Side-chain changes in a minibinder against a DUF1307 domain-containing protein

The target is a DUF1307 domain-containing protein from Erysipelotrichaceae.

Target sequence: MRKLTYGLVVLVLLVSGCQSKTKSTTVCTIAQDEMKVTLTLDAEGDTITKLTQQATTDLQTSFDQGLLNEDSVKQSADAVKEKLSKLKGASYKYTLKKTTLDETSVFDLTKADIDELIDAKILEIEGSTEKGLSLKKSVANYKEQGLTCKTK

Starting binder sequence: MKDFESFKKELEDLLKRAGGNKKKKLEPLYDFLLDRLTYYYDKDKPSKIIADYFFNRFISIFEFELEEQ

The two are predicted to dock like this:
């Protein structure tokens, strides 16, 4: 039995009573050794409407040591693509160039079923699932975790 | 998002599902992943986002290797 896990972590709390519907884009990035993760948050006021997660993984050490091969990585990534293709508002694509795996996941929260994303272990939240995702609280959590965030 | 002990337990459980000679083949991958997981959680301000991404990416590949026999 296969269990395929692909994580997108967003700390979610209640949508505040913001009266502004100002559109914004916040980009949060972190890099550590063989990994780089960029989270792009599109929002209206404090409500996140779209999440884009971009990850770059350097697989050279695992390939050089014979621990993984191109076929194993592609098969795993194809399974993630199939899993996300079944989820409303979600999409996934990847490229593997030699030893570099680039992955992009997009979650349109105006179309997605947030409970479905939580059940699939894609989205992690704190608090009620009845509310939208808070931009301010998510960005605060990402900064606490060491990401650099800039809002446009 | 999982803490270090939860990820470690998942990795240990996956290796235990492998028996006999398959466990010996996968042990170097297990050791590599445990070392990297430990590294990502050993920093003063560990980034759970990086650790979660790394582990989930590789746990999926590990499951594939385990079940391809």
């Amino acid at each position: 039995m296969r269990k395929l896990t692909y994580g997108l972590v967003v700390l979610v709390l209640l949508v505040s009573g913001c009266q502004s519907k100002t559109k914004s884009t916040t980009v949060c990035t972190i890099a550590q050794d063989e990994m780089k993760v960029t989270l792009t948050l599109d929002a209206e006021g404090d409500t996140i409407t779209k999440l884009t997660q971009q990850a770059t993984t350097d697989l050279q050490t695992s390939f050089d040591q014979g621990l993984l091969n191109e076929d194993s990585v592609k098969q795993s990534a194809d399974a993630v693509k199939e899993k996300l293709s079944k989820l409303k508002g979600a999409s996934y694509k990847y490229t593997l160039k030699k030893t570099t795996l680039d992955e992009t996941s997009v979650f349109d929260l105006t179309k997605a079923d947030i409970d479905e994303l939580i059940d699939a272990k894609i989205l992690e939240i704190e608090g009620s699932t009845e509310k939208g995702l808070s931009l301010k609280k998510s960005v605060a959590n990402y900064k606490e975790q060491g990401l650099t965030c800039k809002t446009k | 998002m999982k803490d270090f002990e939860s990820f470690k337990k998942e990795l240990e459980d996956l290796l235990k599902r492998a028996g006999g000679n398959k466990k010996k083949k996968l042990e170097p991958l297990y050791d590599f992943l445990l070392d990297r997981l430990t590294y990502y959680y050993d920093k003063d301000k560990p980034s759970k986002i990086i650790a979660d991404y790394f582990f989930n990416r590789f746990i999926s590949i590990f499951e594939f290797e385990l079940e391809e026999q």

All structures and changes in binding described here are computed predictions, not experimental observations.

1. The starting design, as the first reference, receives I49T and Y53E, both in its third helix. I49 lies against target Y142, Q145 and L147, and Y53 against target M35, V37, Q53 and A55. The predicted effect is negative. T49 hydrogen-bonds to Q145 but leaves Y142, while E53 hydrogen-bonds to target Q53 and comes close to target E103. Repulsion between the two glutamates is a plausible cause, although the trial does not separate the changes.

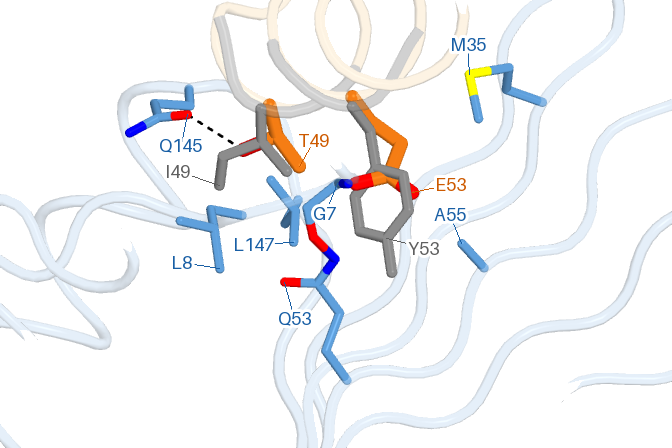
Binder changes I49T and Y53E near target M35, Q53, Q145 and L147, with old side chains in gray, new ones in orange and target residues in blue. Each close-up shows one of several predicted models, with close polar atoms joined by dashes; only those that persist from model to model count as bonds in the text.

2. E65L replaces a glutamate near the end of the third helix that touches and hydrogen-bonds to target S72. The predicted effect is positive, and this design becomes the reference. Leucine rests on S72 without the hydrogen bond, and elsewhere binder K43 takes over from R36 in a salt bridge with target D33. The position may benefit from losing a negative charge while keeping a sizeable side chain.

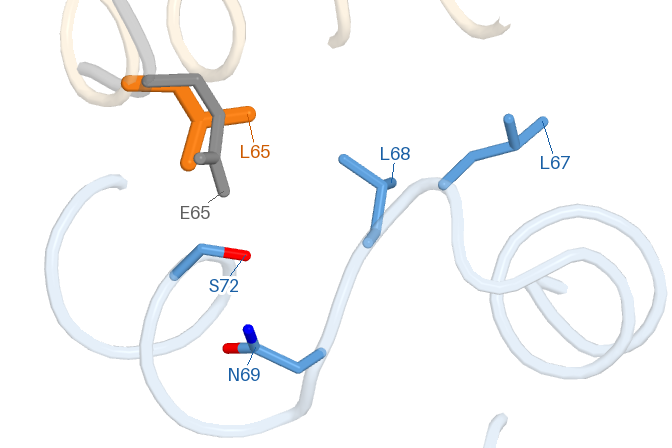
E65L beside target L67, L68, N69 and S72.

3. I59S puts a small polar residue in place of a third-helix isoleucine that touches target T5. With a neutral predicted effect, the change is not kept. Serine has no stable partner, while binder E63 and E67 gain contacts with target R2. Either the isoleucine contributes little or these new contacts make up for it.

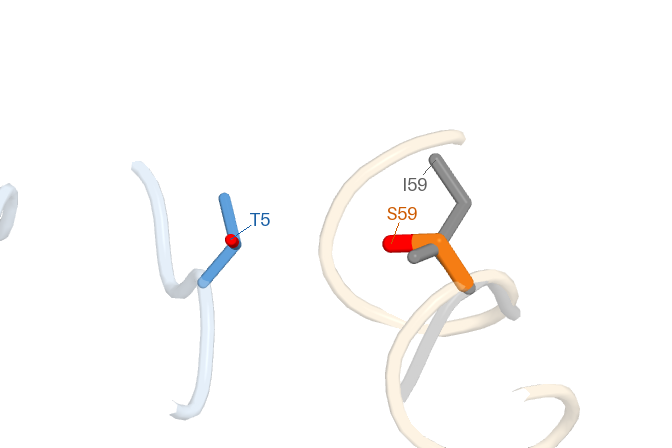
I59S with target T5.

4. In the second helix, R36N replaces an arginine that forms a salt bridge with target E34. Here the predicted effect is negative. Asparagine only grazes E34, probably because a short, uncharged amide offers this acidic loop neither the reach nor the charge of arginine.

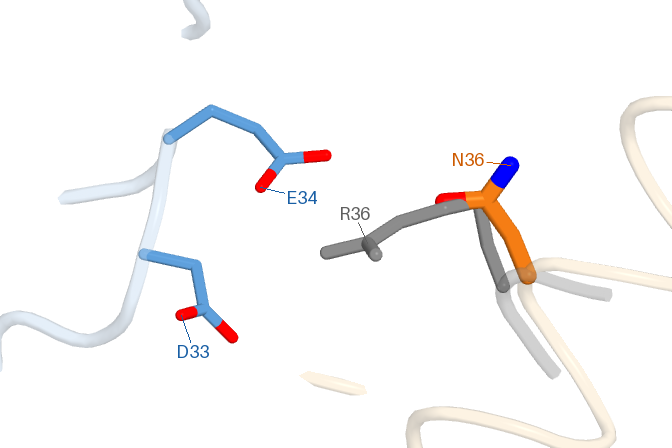
R36N next to target D33 and E34.

5. L65K exchanges the leucine resting on target S72 for lysine. The predicted effect is neutral, so leucine stays. Lysine brushes target L67, L68 and S72, and its long aliphatic stem may be an adequate substitute for leucine. A positive charge appears to be tolerated here.

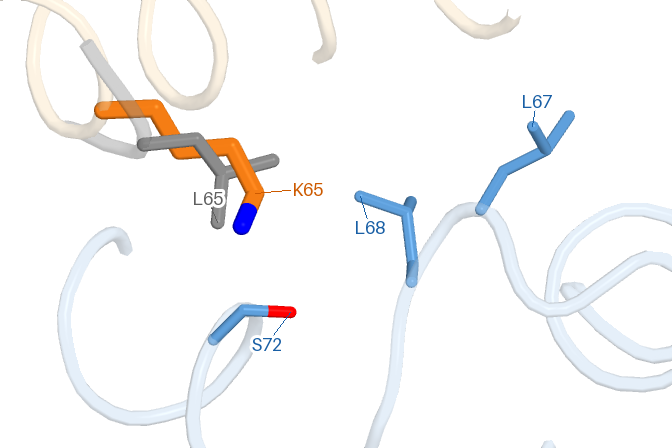
L65K with target L67, L68 and S72.

6. L65A trims the same leucine, the neighbour of target S72, to a methyl group. This has a negative predicted effect. Alanine makes no lasting contact with the target. Taken together, the variants suggest that position 65 needs enough length to reach the target surface, and that removing the original acid is not sufficient.

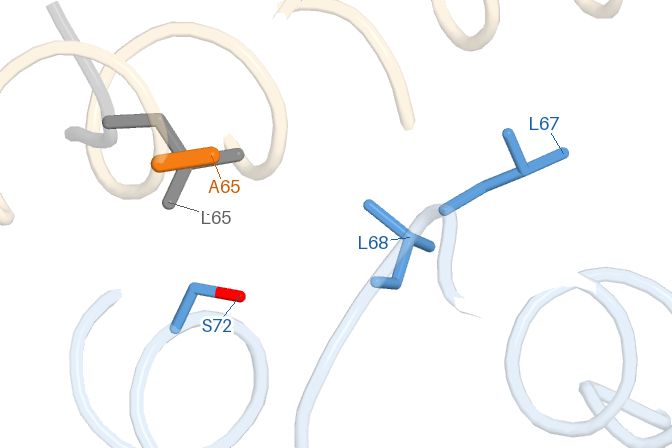
L65A with target L67, L68 and S72.

7. I49V shortens the isoleucine that meets target Y142, Q145 and L147. The predicted effect is negligible, and the reference stands. Valine keeps the backbone hydrogen bond to Q145 and the contact with L147, and trades Y142 for target V37. The two branched, nonpolar side chains seem to serve about equally well.

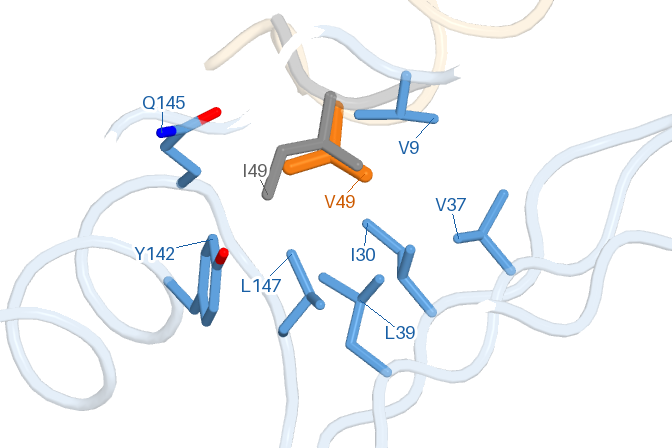
I49V among target V37, Y142, Q145 and L147.

8. L29D and I49F are made together. L29, in the second helix, lies on target L67 and L68, and I49 on target Y142, Q145 and L147. The predicted effect is strongly negative. D29 retains only L67, while F49 leaves Y142 and extends to target V9, I30, V37 and L39. Placing a carboxylate against leucines is likely to be costly, but this trial alone cannot assign the loss to either change.

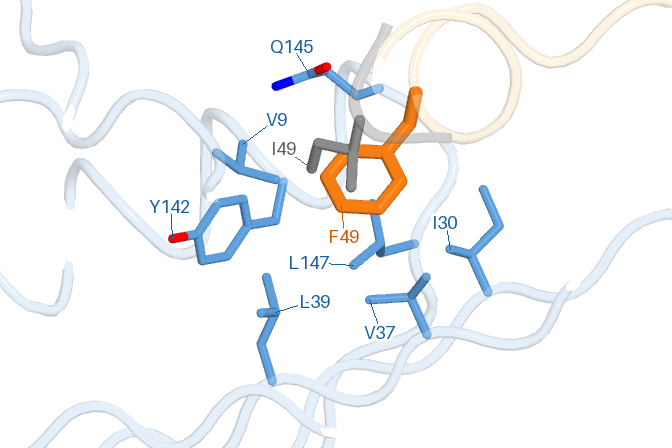
I49F among target V9, I30, V37, L39, Q145 and L147.

9. This trial combines R17Q, in the first helix, with F54Y, in the third. R17 sits near the like charge of target R2, and F54 touches target E34 and M35. The pair is neutral in its predicted effect and is not retained. Q17 has no steady contact, whereas Y54 adds a hydrogen bond to E34 and reaches target T57. Both look favorable, so the local contacts do not explain the lack of gain, though binder S60 does lose its hydrogen bond to target S76.

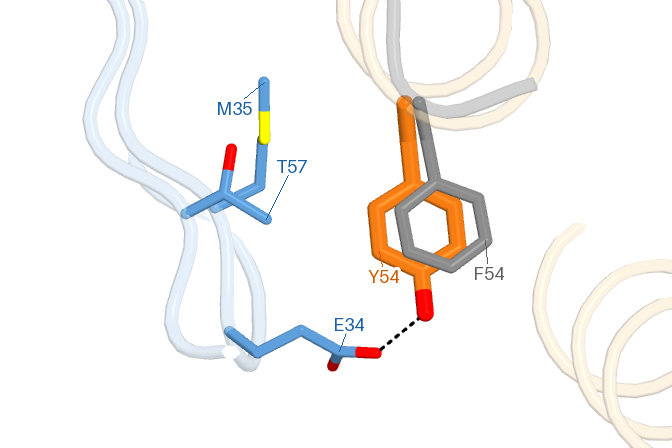
F54Y beside target E34, M35 and T57.

10. I49F is now made alone, again replacing the isoleucine against target Y142, Q145 and L147. Its predicted effect is positive, and F49 joins L65 in the reference. The ring gives up the backbone hydrogen bond to Q145 but keeps those neighbours and adds target I30, V37 and L39. In this design it probably fills the largely hydrophobic pocket more completely. The result also points to L29D as the source of the loss in trial 8.

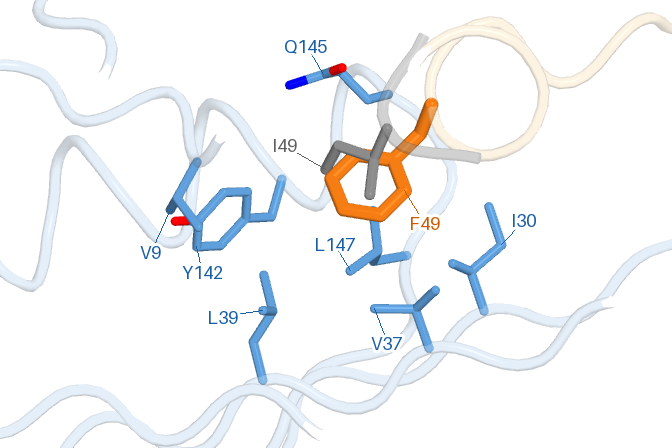
I49F among target I30, V37, L39, Y142, Q145 and L147.

11. M1R alters the binder's first residue, which touches target Q145, and F49L replaces the ring lying among target I30, V37, L39, Y142, Q145 and L147. Together they have a negative predicted effect. R1 finds no stable partner, and L49 keeps only V37 and Y142, with a backbone hydrogen bond to Q145. Poorer filling of the pocket may be responsible, but M1R could also contribute.

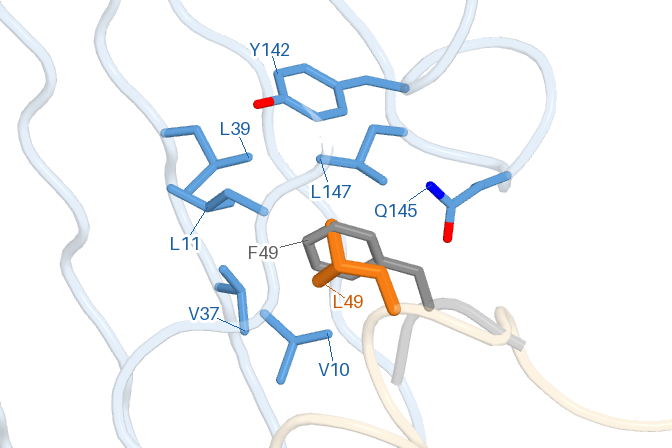
F49L near target V37, L39, Y142, Q145 and L147.

12. Y39N replaces a second-helix tyrosine that leans on target D33 and hydrogen-bonds to it. The predicted effect is negative. Asparagine makes no sustained contact, presumably because it is too short to reach the loop. Binder R36 regains a salt bridge with D33, which apparently does not compensate.

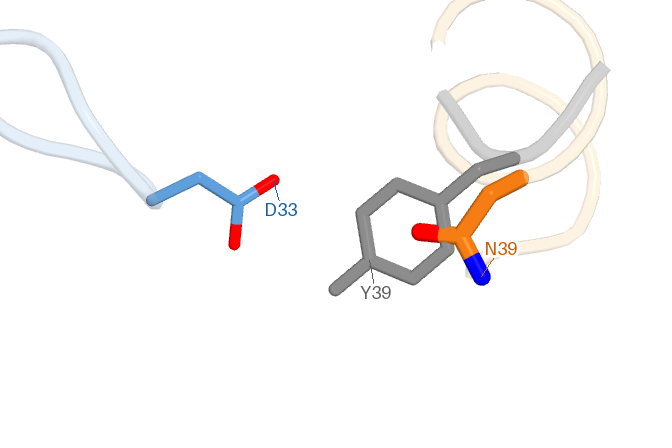
Y39N with target D33.

13. Y40P changes the adjacent tyrosine, which touches target D33 and hydrogen-bonds to target E34. A strongly negative predicted effect follows. The binder can no longer be placed reliably on the target, so no new contacts can be described. Proline lacks both the phenol group and a backbone amide hydrogen, and it may distort the second helix as well as removing the tyrosine's interactions.

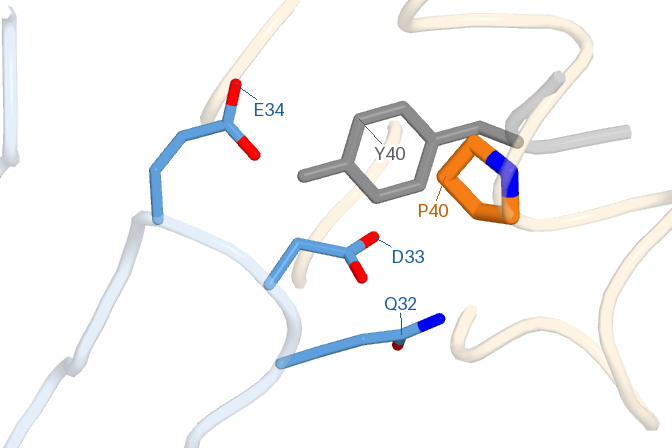
Y40P with target Q32, D33 and E34.

14. F49I is paired with S60D. F49 occupies the pocket that runs from target I30 and V37 to Y142 and L147, while S60, further along the third helix, only skims target L4 and T5. The predicted effect of the pair is negative. D60 settles against L4 and T5 and hydrogen-bonds to the latter, but I49 loses target I30, V37 and L39. Reversing the gain of trial 10 is a likely cause, and the effect of S60D itself remains unknown.

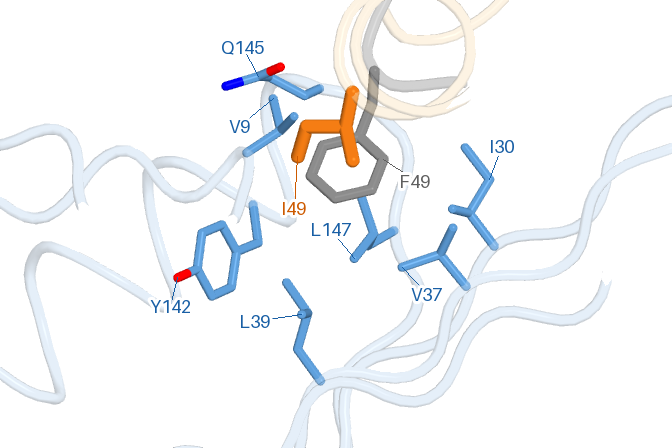
F49I among target I30, V37, L39, Y142, Q145 and L147.

15. R57Y replaces an arginine in the middle of the third helix that touches target Y6 and forms a salt bridge with target E103. The predicted effect is negative. Tyrosine lies against target L101 instead, and this nonpolar contact seems not to repay the loss of the charge pair.

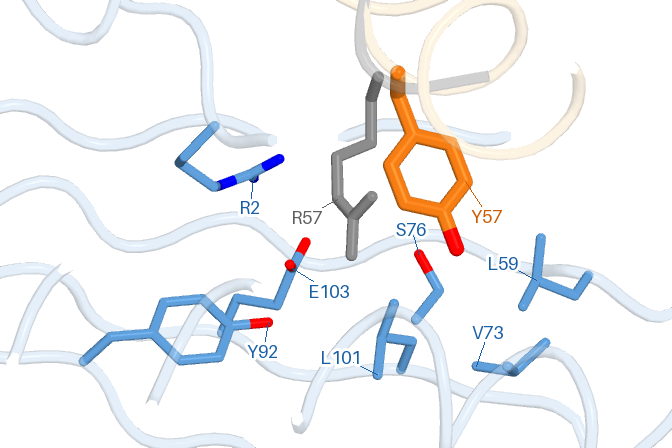
R57Y near target L59, S76, L101 and E103.

16. F32Y and Y53A are introduced together. F32, in the second helix, meets target T61, S62 and L67, and Y53 covers target M35, V37, Q53 and A55. The predicted effect is positive, and both changes enter the reference. Y32 keeps T61 and L67, and A53 touches target V9 and M35. Elsewhere, binder R57 gains a backbone hydrogen bond with target G7, and binder I50 and I61 reach target A31 and L68, respectively. A smaller residue at 53 may let the third helix seat more closely, but neither change can be credited alone.

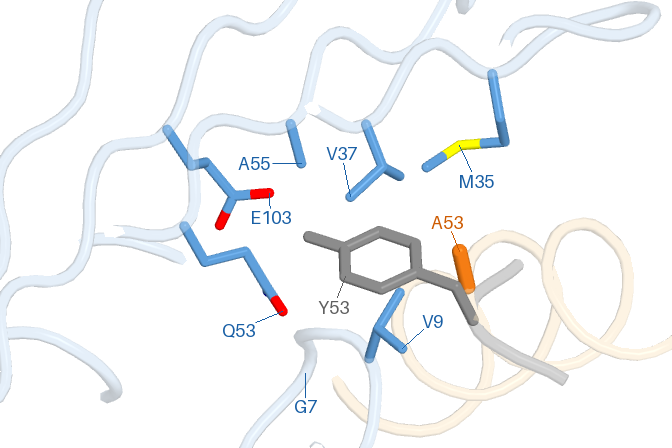
Y53A among target G7, V9, M35, V37, Q53 and A55.

17. L29F enlarges the second-helix leucine that now touches only target L67. The predicted effect is neutral, and leucine is retained. Phenylalanine reaches target L68 as well, to no evident advantage. Alongside trial 8, this suggests that nonpolar character matters more than size at position 29.

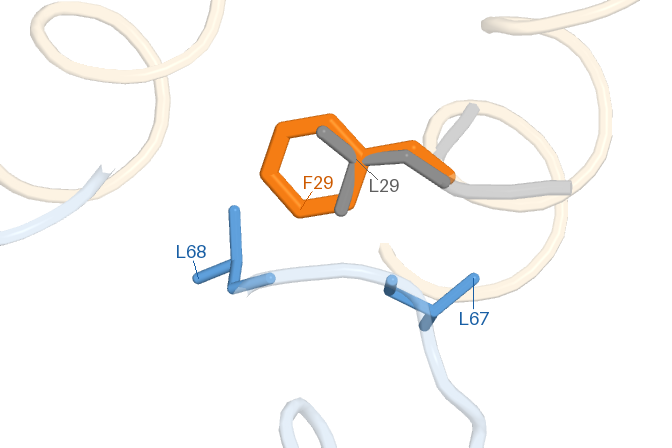
L29F beside target L67 and L68.

18. R57Y is combined with F64Y. In the reference, R57 contacts target G7 and L101 and pairs with target E103, while F64 lies on target Q75 and S76. The net predicted effect is neutral, and neither change is kept. Y57 holds only L101, and Y64 adds target A79. Since R57Y alone is unfavorable in trial 15, either F64Y offsets it or the arginine matters less once Y32 and A53 are present.

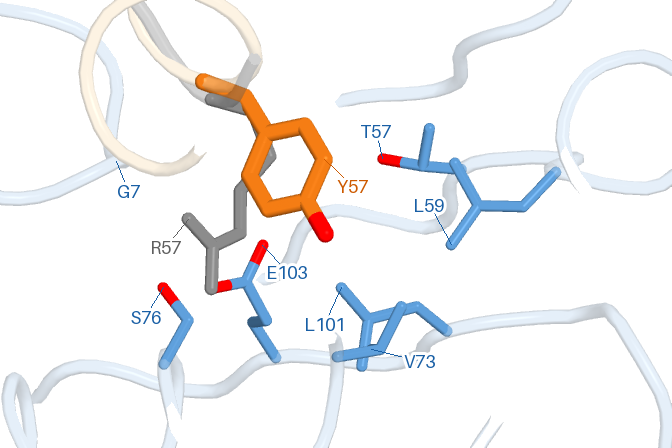
R57Y near target G7, V73, S76, L101 and E103.

19. F49T puts threonine in place of the ring that contacts target V9, I30, V37, L39, Y142, Q145 and L147. The predicted effect is neutral, leaving the reference unchanged. T49 keeps V37 and L147 and hydrogen-bonds to Q145 through both backbone and side chain. These bonds, with contacts gained elsewhere, may balance the lost packing. Tolerance of threonine also makes Y53E the likelier liability in trial 1, although the surrounding design differs.

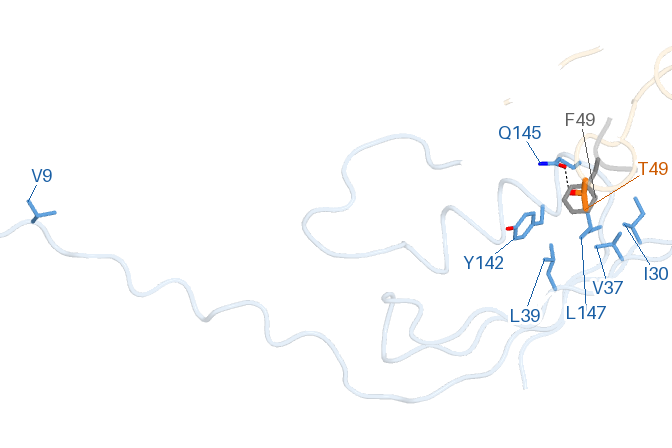
F49T among target V37, Y142, Q145 and L147.

The best design overall is that of trial 16, which carries F32Y, I49F, Y53A and E65L. It is predicted to bind far better than the starting design, and its interface is modelled with confidence.

Final binder sequence: MKDFESFKKELEDLLKRAGGNKKKKLEPLYDYLLDRLTYYYDKDKPSKFIADAFFNRFISIFEFLLEEQ

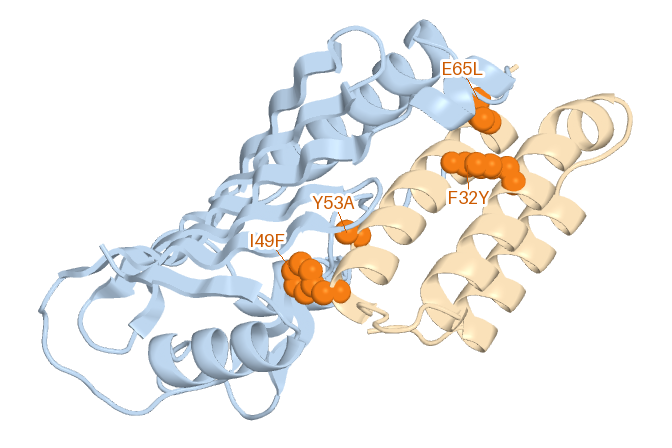
The final complex, with the target in pale blue, the binder in pale orange and the side chains that differ from the start as orange spheres.

The predictions favor a binder whose second helix meets the target's acidic D33 and E34 with long side chains that are positively charged or donate hydrogen bonds. Binder R36, Y39 and Y40 fill this role, joined by K43 in the following loop. Asparagine at 36 or 39 is disfavored, and proline at 40 strongly so. Earlier in that helix, binder positions 29 and 32 cover target L67. Position 29 accepts leucine or phenylalanine but apparently not aspartate, and position 32 is aromatic in every design tried.

On the third helix, the predictions favor phenylalanine over isoleucine at 49, in the pocket around target V37, Y142 and L147, although a threonine bonded to target Q145 does about as well in the final design. Alanine at 53 is favored in combination with tyrosine at 32, whereas an acid at 53, close to target E103, is probably best avoided. Arginine at 57 pairs with that same glutamate and is a safer choice than tyrosine. At 65, beside target S72, leucine or lysine is preferred to glutamate or alanine. Binder I50, F54, F58, I61 and F64 supply the remaining nonpolar face of this helix, though none is tested on its own.